The target was 2-C-methyl-D-erythritol 2,4-cyclodiphosphate synthase from Spirochaetota.

Target sequence: MYTGLGYDIHKLVRNRKFILGNIEIPYSKGFLAHSDGDVLIHALIDALLGAGGFGDIGSYFPDNDPAYKGIDSSLLLQKTMTMLTNEKYQLINIDATIICQKPKIGTYKDIIKEKLSQLTGLPKERISIKGKTKECMDSAGKGKAVEVFCAVLIKRGE

Starting minibinder sequence: GWKEELKRKLYEEHYETSMRIFNAFMAIVDVLDKALKENEGGDPEKDKILREAIDLTDETSNKTVEIGFDALEEIIKKIQ

In silico complex, binder last:
């Protein structure tokens, strides 16, 4: 059994879509990023790469690579899942904490879990998504950014 | 059971309805944004009015969606 911890943060700006867990959330701001800015999927990728001993997301999907400009982050997740499968790793569970002052995300959690289950093959019951605020203490707490911490557990089959 | 199925349908419809509401407000924002772009380098009072109108529309959209979010949470509590 191997653990991985991932982290990502993206600034909220006008004229960008708010894409979280491959689901568009209705909000007037979205993520400033080279890709679609899906901070949940990015943190998940970071966790998976860490658990597999591959390094971090920036080493595999750098922000300055034109191949990833505007990319749907689910494609990056699919590549990461293929890397794990090729090394005989099996994903056991996902535990993500989303720090987001606004918009409220609670009613979207089930749709997000369903999408992540489809993308990873993991049963929905093995995916946990928790929403938090930071009491208005920093950029995420002031509604200027969204942060995600993601933990995964994987095992290696033979 | 019937409770989980009803909740799933309510979450799905709430999402679809929230997106429709949001998109209706964004259509208003699109009109204002085009007018703002057409005024580039022009009348500074018109520029200020247009920027304030966009801000108000965005804020109203976000608040309207949140009202629906809060209402759904109360409905879900009642079917637990």
């Amino acid at each position: 059994m191997y653990t991985g911890l991932g982290y990502d943060i993206h600034k909220l700006v006008r004229n960008r879509k708010f894409i979280l867990g491959n689901i568009e959330i209705p909000y007037s701001k979205g993520f400033l990023a080279h890709s679609d800015g899906d901070v949940l999927i990015h943190a998940l990728i970071d966790a998976l790469l860490g658990a597999g001993g591959f390094g971090d997301i920036g080493s595999y999907f750098p922000d300055n690579d034109p191949a990833y400009k505007g990319i749907d982050s689910s494609l990056l997740l699919q590549k990461t899942m293929t890397m794990l499968t090729n090394e005989k790793y099996q994903l056991i569970n996902i535990d993500a904490t989303i720090i987001c002052q606004k918009p409220k995300i609670g009613t979207y959690k089930d749709i997000i879990k369903e999408k992540l289950s489809q993308l990873t093959g993991l049963p929905k019951e093995r995916i946990s998504i928790k929403g938090k605020t930071k009491e208005c203490m920093d950029s995420a707490g002031k509604g200027k950014a969204v942060e995600v911490f993601c933990a995964v557990l994987i095992k290696r089959g033979e | 059971g019937w409770k989980e199925e009803l909740k799933r349908k309510l979450y799905e419809e709430h999402y679809e309805t929230s997106m429709r509401i949001f998109n209706a407000f964004m259509a208003i924002v699109d009109v204002l944004d085009k007018a703002l772009k057409e005024n580039e380098g022009g009348d500074p009072e018109k520029d200020k009015i247009l920027r304030e109108a966009i801000d108000l529309t965005d804020e109203t959209s976000n608040k309207t969606v949140e009202i629906g979010f809060d209402a759904l949470e109360e409905i879900i509590k009642k079917i637990q």

Nothing was measured experimentally; all structures and binding effects were computational predictions.

## Candidate 1: S18M

According to the model, S18M likely had little effect on binding. The serine, in binder helix 1, only grazed target P26 and Y108, and methionine grazed P26 alone. The longer side chain found no substantial packing, and the starting design remained the baseline.

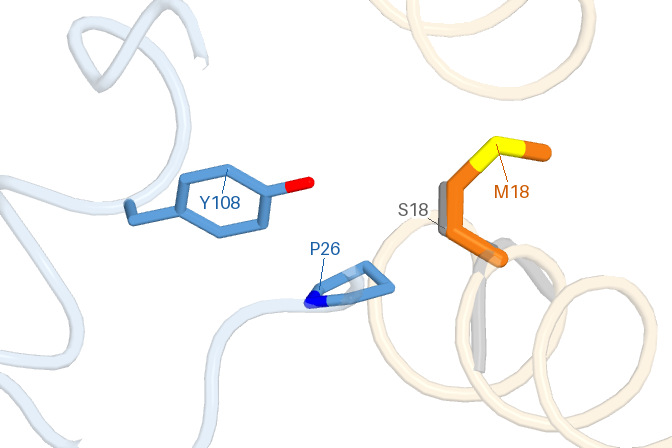
S18M beside target P26 and Y108, with the old side chain in gray, the new one in orange and target residues in blue. Each close-up shows one of several predicted models, with close polar atoms joined by dashes; the text counts only contacts that most of the models share.

## Candidate 2: Y15Q, S18R, F69W

Relative to the baseline, Y15Q, S18R and F69W greatly weakened the predicted association. Binder Y15 (helix 1) had packed against target I23, E24, Y108 and I111 and hydrogen-bonded to the E24 backbone, while binder F69 (helix 2) had covered target K104 through T107. The candidate could not be placed reliably, so the loss could not be assigned to any one edit. None was kept.

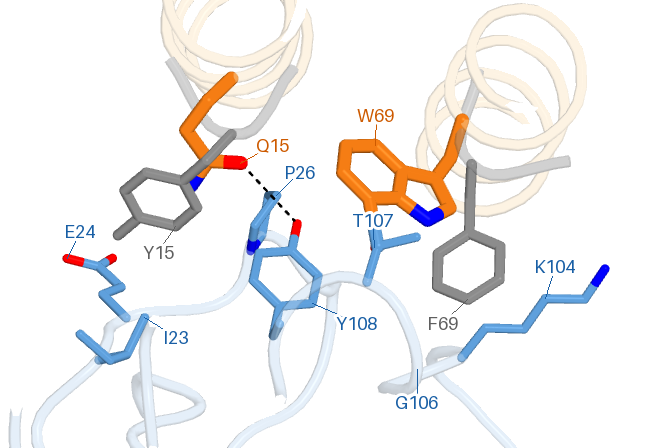
Y15Q and F69W with target I23, E24, K104, T107 and Y108.

## Candidate 3: I54Q

With I54Q, predicted binding stayed about level. In helix 2, glutamine packed against target R14, which isoleucine had scarcely reached. The closer contact brought no evident benefit, and I54 was retained.

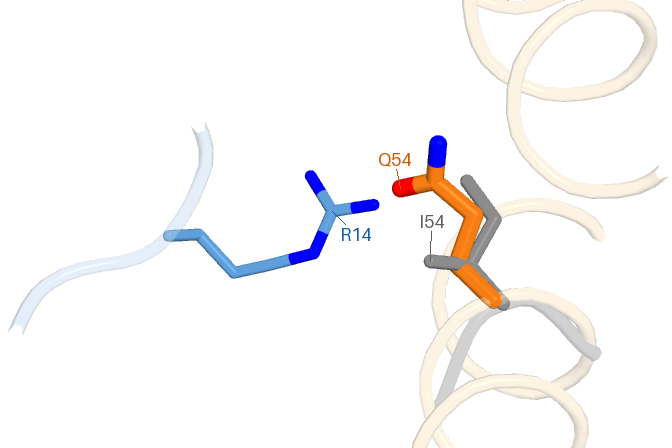
I54Q beside target R14.

## Candidate 4: F22K, E66Y

Once F22K and E66Y were introduced, the modelled interaction weakened sharply, and both were discarded. Binder F22 (helix 1) had rested on target P26 and Y27, and binder E66 (helix 2) had formed salt bridges with target K102 and K104. No dependable pose emerged. Placing a charge against the two rings, removing the lysines' acidic partner, or both could have been responsible.

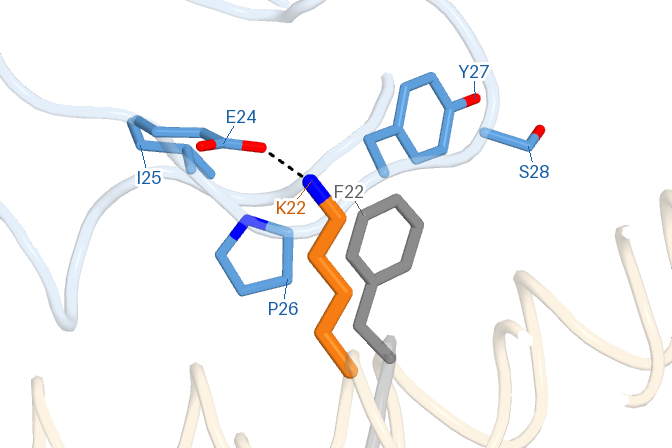
F22K with the target stretch from E24 to S28.

## Candidate 5: N62D, F69N

Modelled together, N62D and F69N in helix 2 appeared to enhance binding. Binder D62 preserved the packing against target Y27 and the hydrogen bonds to the S28 backbone and side chain, and added packing against S28. Binder N69 traded phenylalanine's broad coverage for hydrogen bonds to target T107 and Y108, still touching T107, while binder E66 stopped packing against target K104. Polar groups may have suited these hydroxyl-bearing residues, although neither edit was isolated. Both entered the baseline.

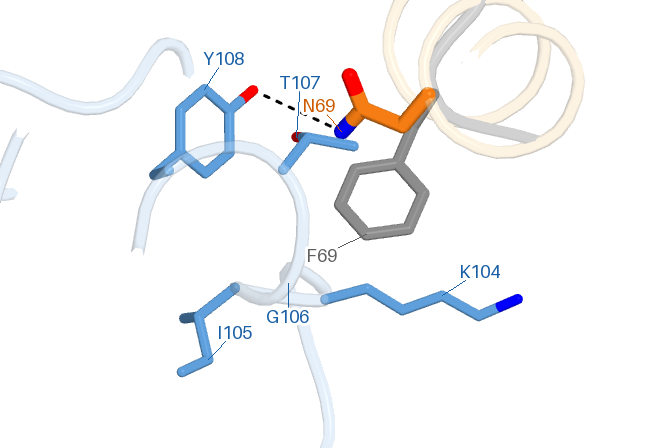
F69N with the target stretch from K104 to Y108.

## Candidate 6: R8D, L72Y

The predicted effect of R8D and L72Y was roughly neutral. Position 8 (helix 1) made no persistent contact in either form, and tyrosine at 72 (helix 2) lay against target T107 as leucine had. Nearby gains and losses may have cancelled: binder Y11 replaced Y15 against target I111, and binder E73 gained a hydrogen bond to target T107 as N69 lost one. The baseline was unchanged.

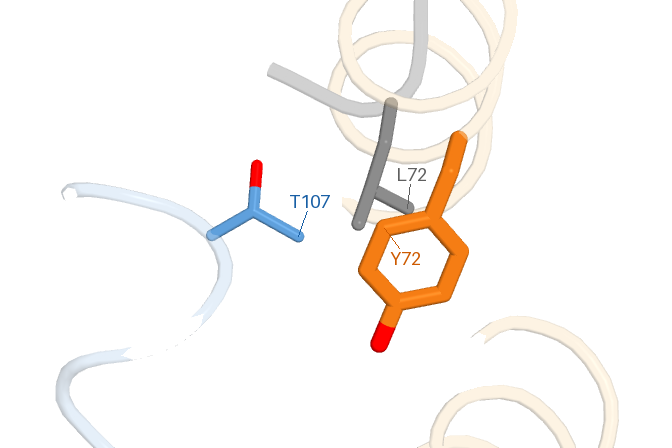
L72Y beside target T107.

## Candidate 7: F22Y, E66W, E73Y

The model indicated that F22Y, E66W and E73Y likely diminished binding severely. Binder F22 had contacted target P26 and Y27, E66 had paired with the target lysines, and E73 (helix 2) had touched target T107 and hydrogen-bonded to its backbone. Without a trustworthy pose, the new contacts were unknown. As in candidate 4, positions 22 and 66 changed together, leaving their contributions unresolved. All three edits were dropped.

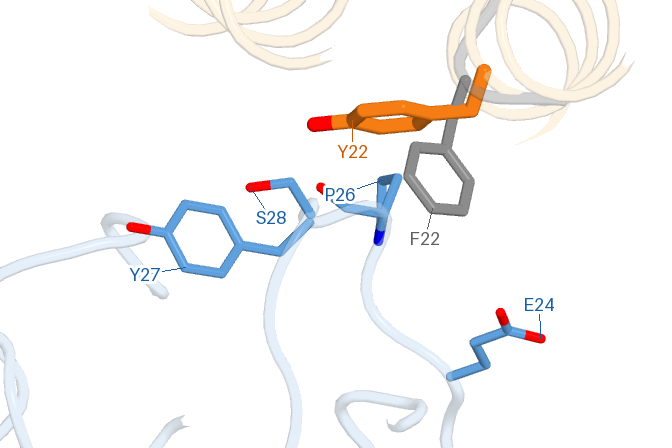
F22Y, overlaid on the earlier design's pose, with target E24, P26, Y27 and S28.

## Candidate 8: D62E

Compared with the baseline, D62E weakened the computed association. Glutamate still contacted target Y27 and hydrogen-bonded to the S28 side chain, but lost the S28 backbone bond and packing. Because the charge was unchanged, the extra methylene probably spoiled the fit to this loop. D62 was retained.

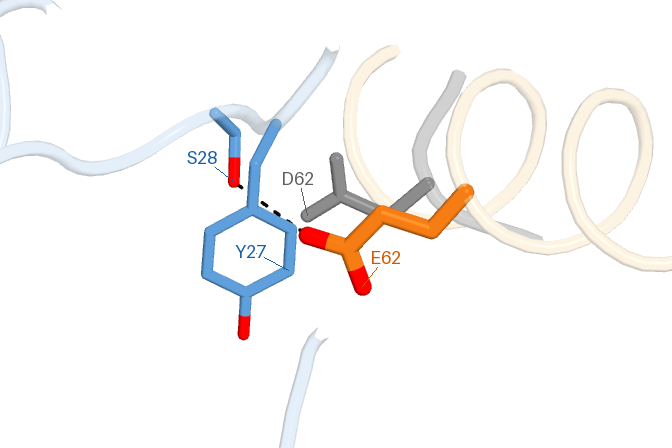
D62E beside target Y27 and S28.

## Candidate 9: N69Q

With N69Q, predicted binding went up. Glutamine kept the hydrogen bond and packing with target T107, exchanged the bond to Y108 for packing, and gained a hydrogen bond to the target K104 backbone. Binder E66 also resumed packing against K104. Here an extra methylene apparently let the amide reach a new partner, and Q69 joined the baseline.

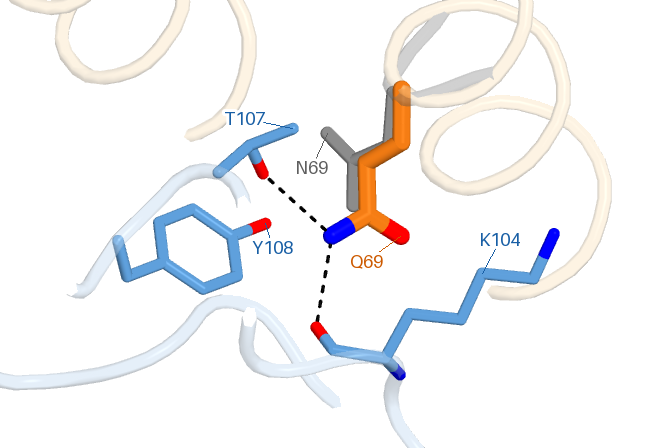
N69Q with target K104, T107 and Y108.

## Candidate 10: Y15F, Q69L

After Y15F and Q69L were introduced, the modelled interaction became much weaker. Binder F15 still packed against target I23, Y108 and I111 but lacked the hydroxyl to bond with the E24 backbone. Binder L69 likewise kept its packing but lost the bonds to target K104 and T107. Nonpolar contact alone thus seemed insufficient at one or both sites, and neither edit was kept.

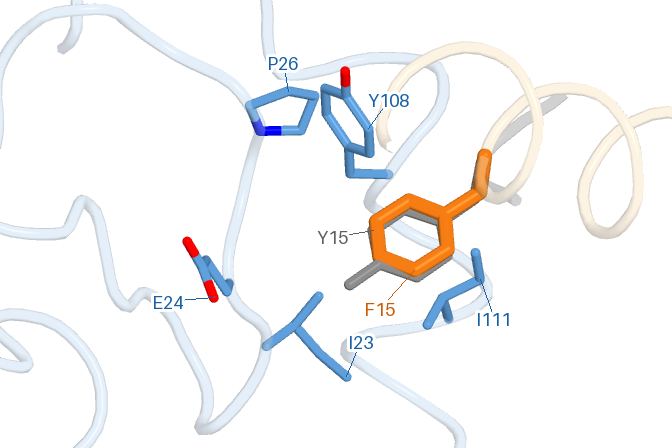
Y15F with target I23, E24, P26, Y108 and I111.

## Candidate 11: M19Q, D58W, D62I

When modelled, M19Q, D58W and D62I appeared to impair binding greatly. Binder M19 (helix 1) had lain against target E24 and P26, D58 (helix 2) had formed a salt bridge with target R14, and D62 had hydrogen-bonded to target S28. The binder's placement became uncertain. Replacing two acids with bulky hydrophobic residues was a plausible cause, though M19Q could have contributed. The baseline stood.

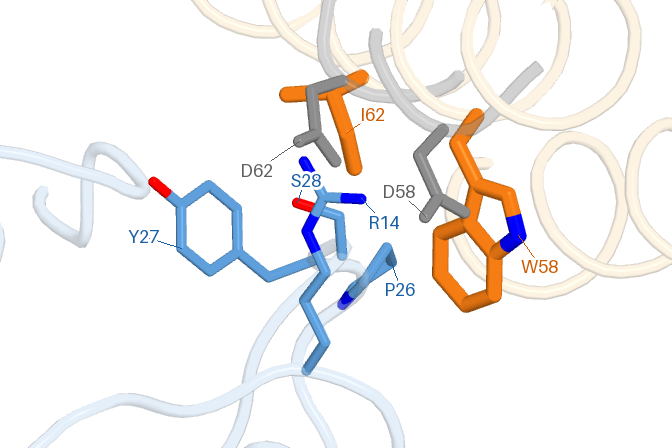
D62I and D58W with target R14, P26, Y27 and S28.

## Candidate 12: L72Y

The computed effect of L72Y alone was unfavorable. Both side chains packed against target T107, but binder Y11 left T107 to contact target I111 and hydrogen-bond to its backbone. These shifts did not clearly explain the decline, and the baseline kept L72.

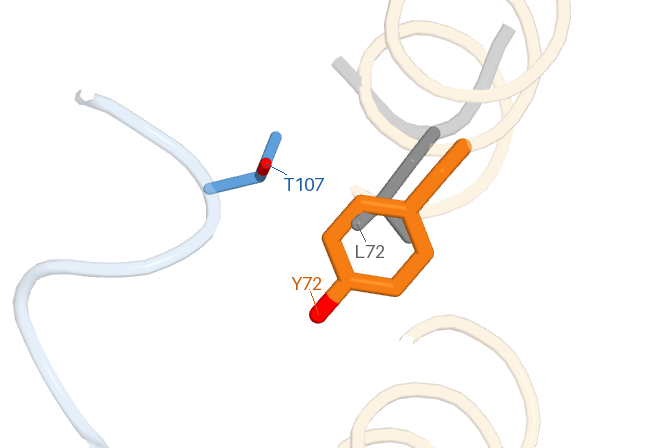
L72Y next to target T107.

## Candidate 13: Y15F, I54M, Q69N

By the model's account, Y15F, I54M and Q69N likely diminished binding. Binder F15 lost the bond to the target E24 backbone and shifted its packing from I23 to T107. Binder N69 bonded to target Y108 in place of K104 and T107, and binder L72 lost contact with T107. Position 54 remained marginal to target R14, so the lost hydrogen bonds seemed the likelier cause. The edits were set aside.

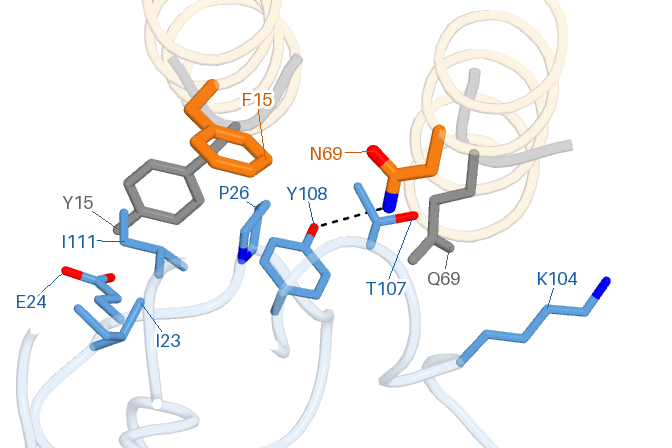
Y15F and Q69N with target I23, E24, K104, T107, Y108 and I111.

## Candidate 14: Y11D, Q69K

Against the baseline, Y11D and Q69K weakened the predicted association by a wide margin. In helix 1, binder Y11 had packed against target T107, whereas D11 sat near the similarly charged target D110. Binder K69 kept the bond to the target K104 backbone but lost that to T107. Charge repulsion and lost contacts may have outweighed a new salt bridge between binder K7 and target D110. Neither edit was adopted.

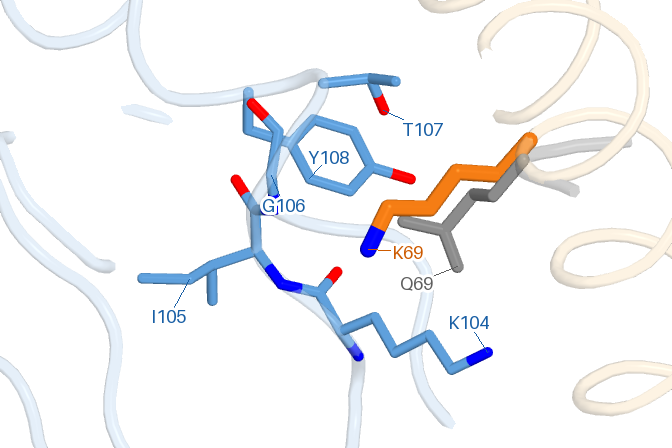
Q69K with the target stretch from K104 to Y108.

## Candidate 15: I54Y, D62V

With I54Y and D62V, predicted binding fell steeply, and both were discarded. Binder Y54 gained packing against target R14, but V62 retained only target Y27, losing its hold on S28. Binder D58 also left S28, and E66 lost its salt bridge to target K104. Added packing from binder Y11, Y15 and F22 did not compensate. Together with candidate 8, this suggested that hydrogen bonding to S28 mattered.

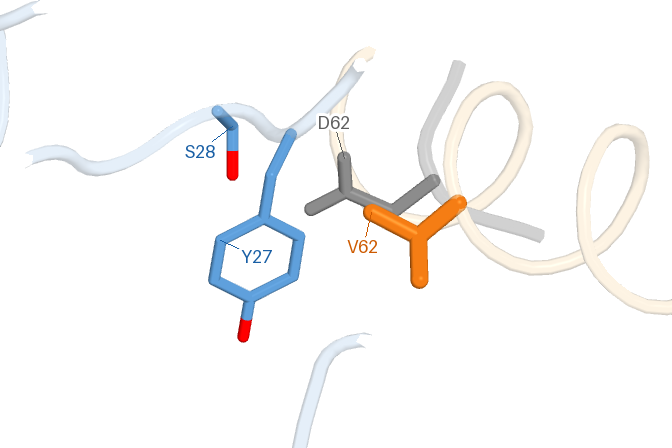
D62V beside target Y27 and S28.

## Candidate 16: R8D

Once R8D was introduced, the modelled interaction persisted essentially unaltered. Arginine had only brushed target D110, and aspartate placed a like charge near it at no clear cost, perhaps because the position was peripheral. R8 was retained.

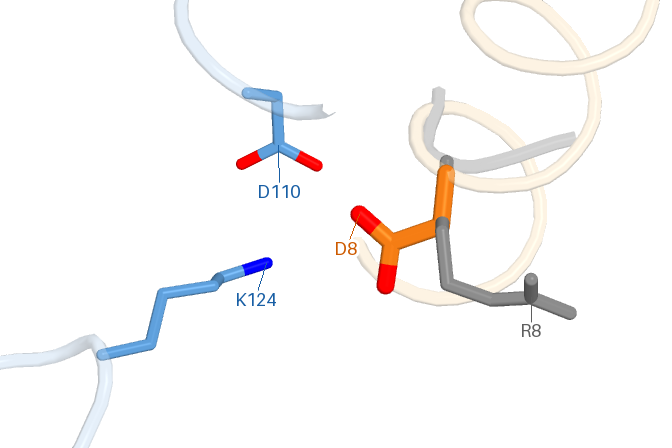
R8D with target D110 and K124.

## Candidate 17: E12R, Q69N, L72Y

Modelled in combination, E12R, Q69N and L72Y appeared to enhance binding, and all were kept. Binder E12 (helix 1) had grazed target I111, whereas R12 made no lasting contact. Binder N69 bonded to target Y108 instead of K104 and T107, and Y72 stayed against T107. Elsewhere, binder D33 gained a salt bridge with target R14, E73 bonded to the target T107 backbone, Y11 moved from target T107 to I111, and Y15 lost packing against target I23 and I111.

The contacts did not fully explain the gain. On their own, N69 and Y72 had each fared worse than Q69 and L72, and E12R was never tested alone, so the credit belonged to the combination.

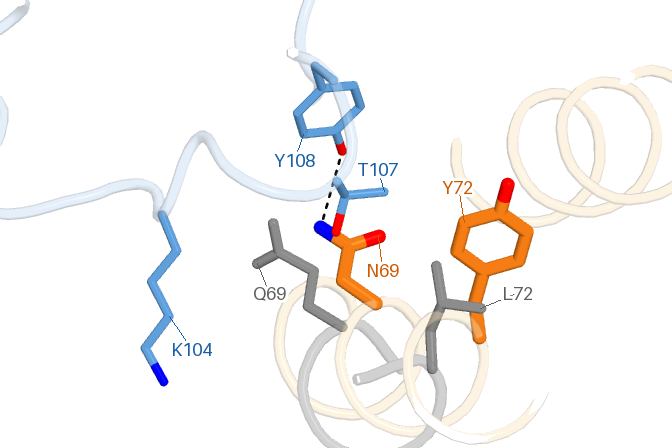
Q69N and L72Y with target K104, T107 and Y108.

## Final design and target preferences

Candidate 17 was the best overall. It carried E12R, N62D, F69N and L72Y and was predicted to bind far better than the starting design.

Final sequence: GWKEELKRKLYREHYETSMRIFNAFMAIVDVLDKALKENEGGDPEKDKILREAIDLTDETSDKTVEIGNDAYEEIIKKIQ

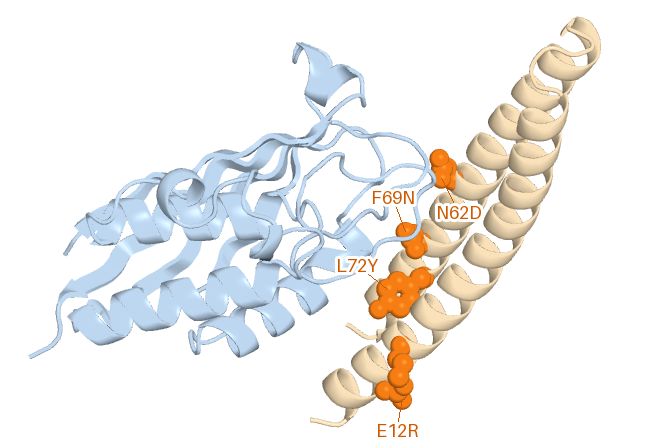
The final complex, with the target in pale blue, the binder in pale orange and side chains differing from the start as orange spheres.

The predictions favored well-placed hydrogen bonds and complementary charges on binder helix 2. Position 62 was best served by a short polar residue, aspartate, facing target S28. Position 69 favored an amide near target T107 and Y108: glutamine in the direct comparison, although asparagine served in the final combination. Acids at binder 58 and 66 paired with target R14 and with K102 and K104, respectively, while binder Y72 and E73 engaged target T107.

On helix 1, the favored design kept Y15 bonded to the target E24 backbone, Y11 against target Y108 and I111, nonpolar M19 and F22 over target P26, and D33 paired with target R14. Single edits at binder 8, 18 and 54 made little predicted difference.

The predictions disfavored lengthening D62. In combined edits only, they also disfavored hydrophobic replacements at 58, 62, 66 or 69, charges at 11, 22 or 69, and removal of the Y15 hydroxyl.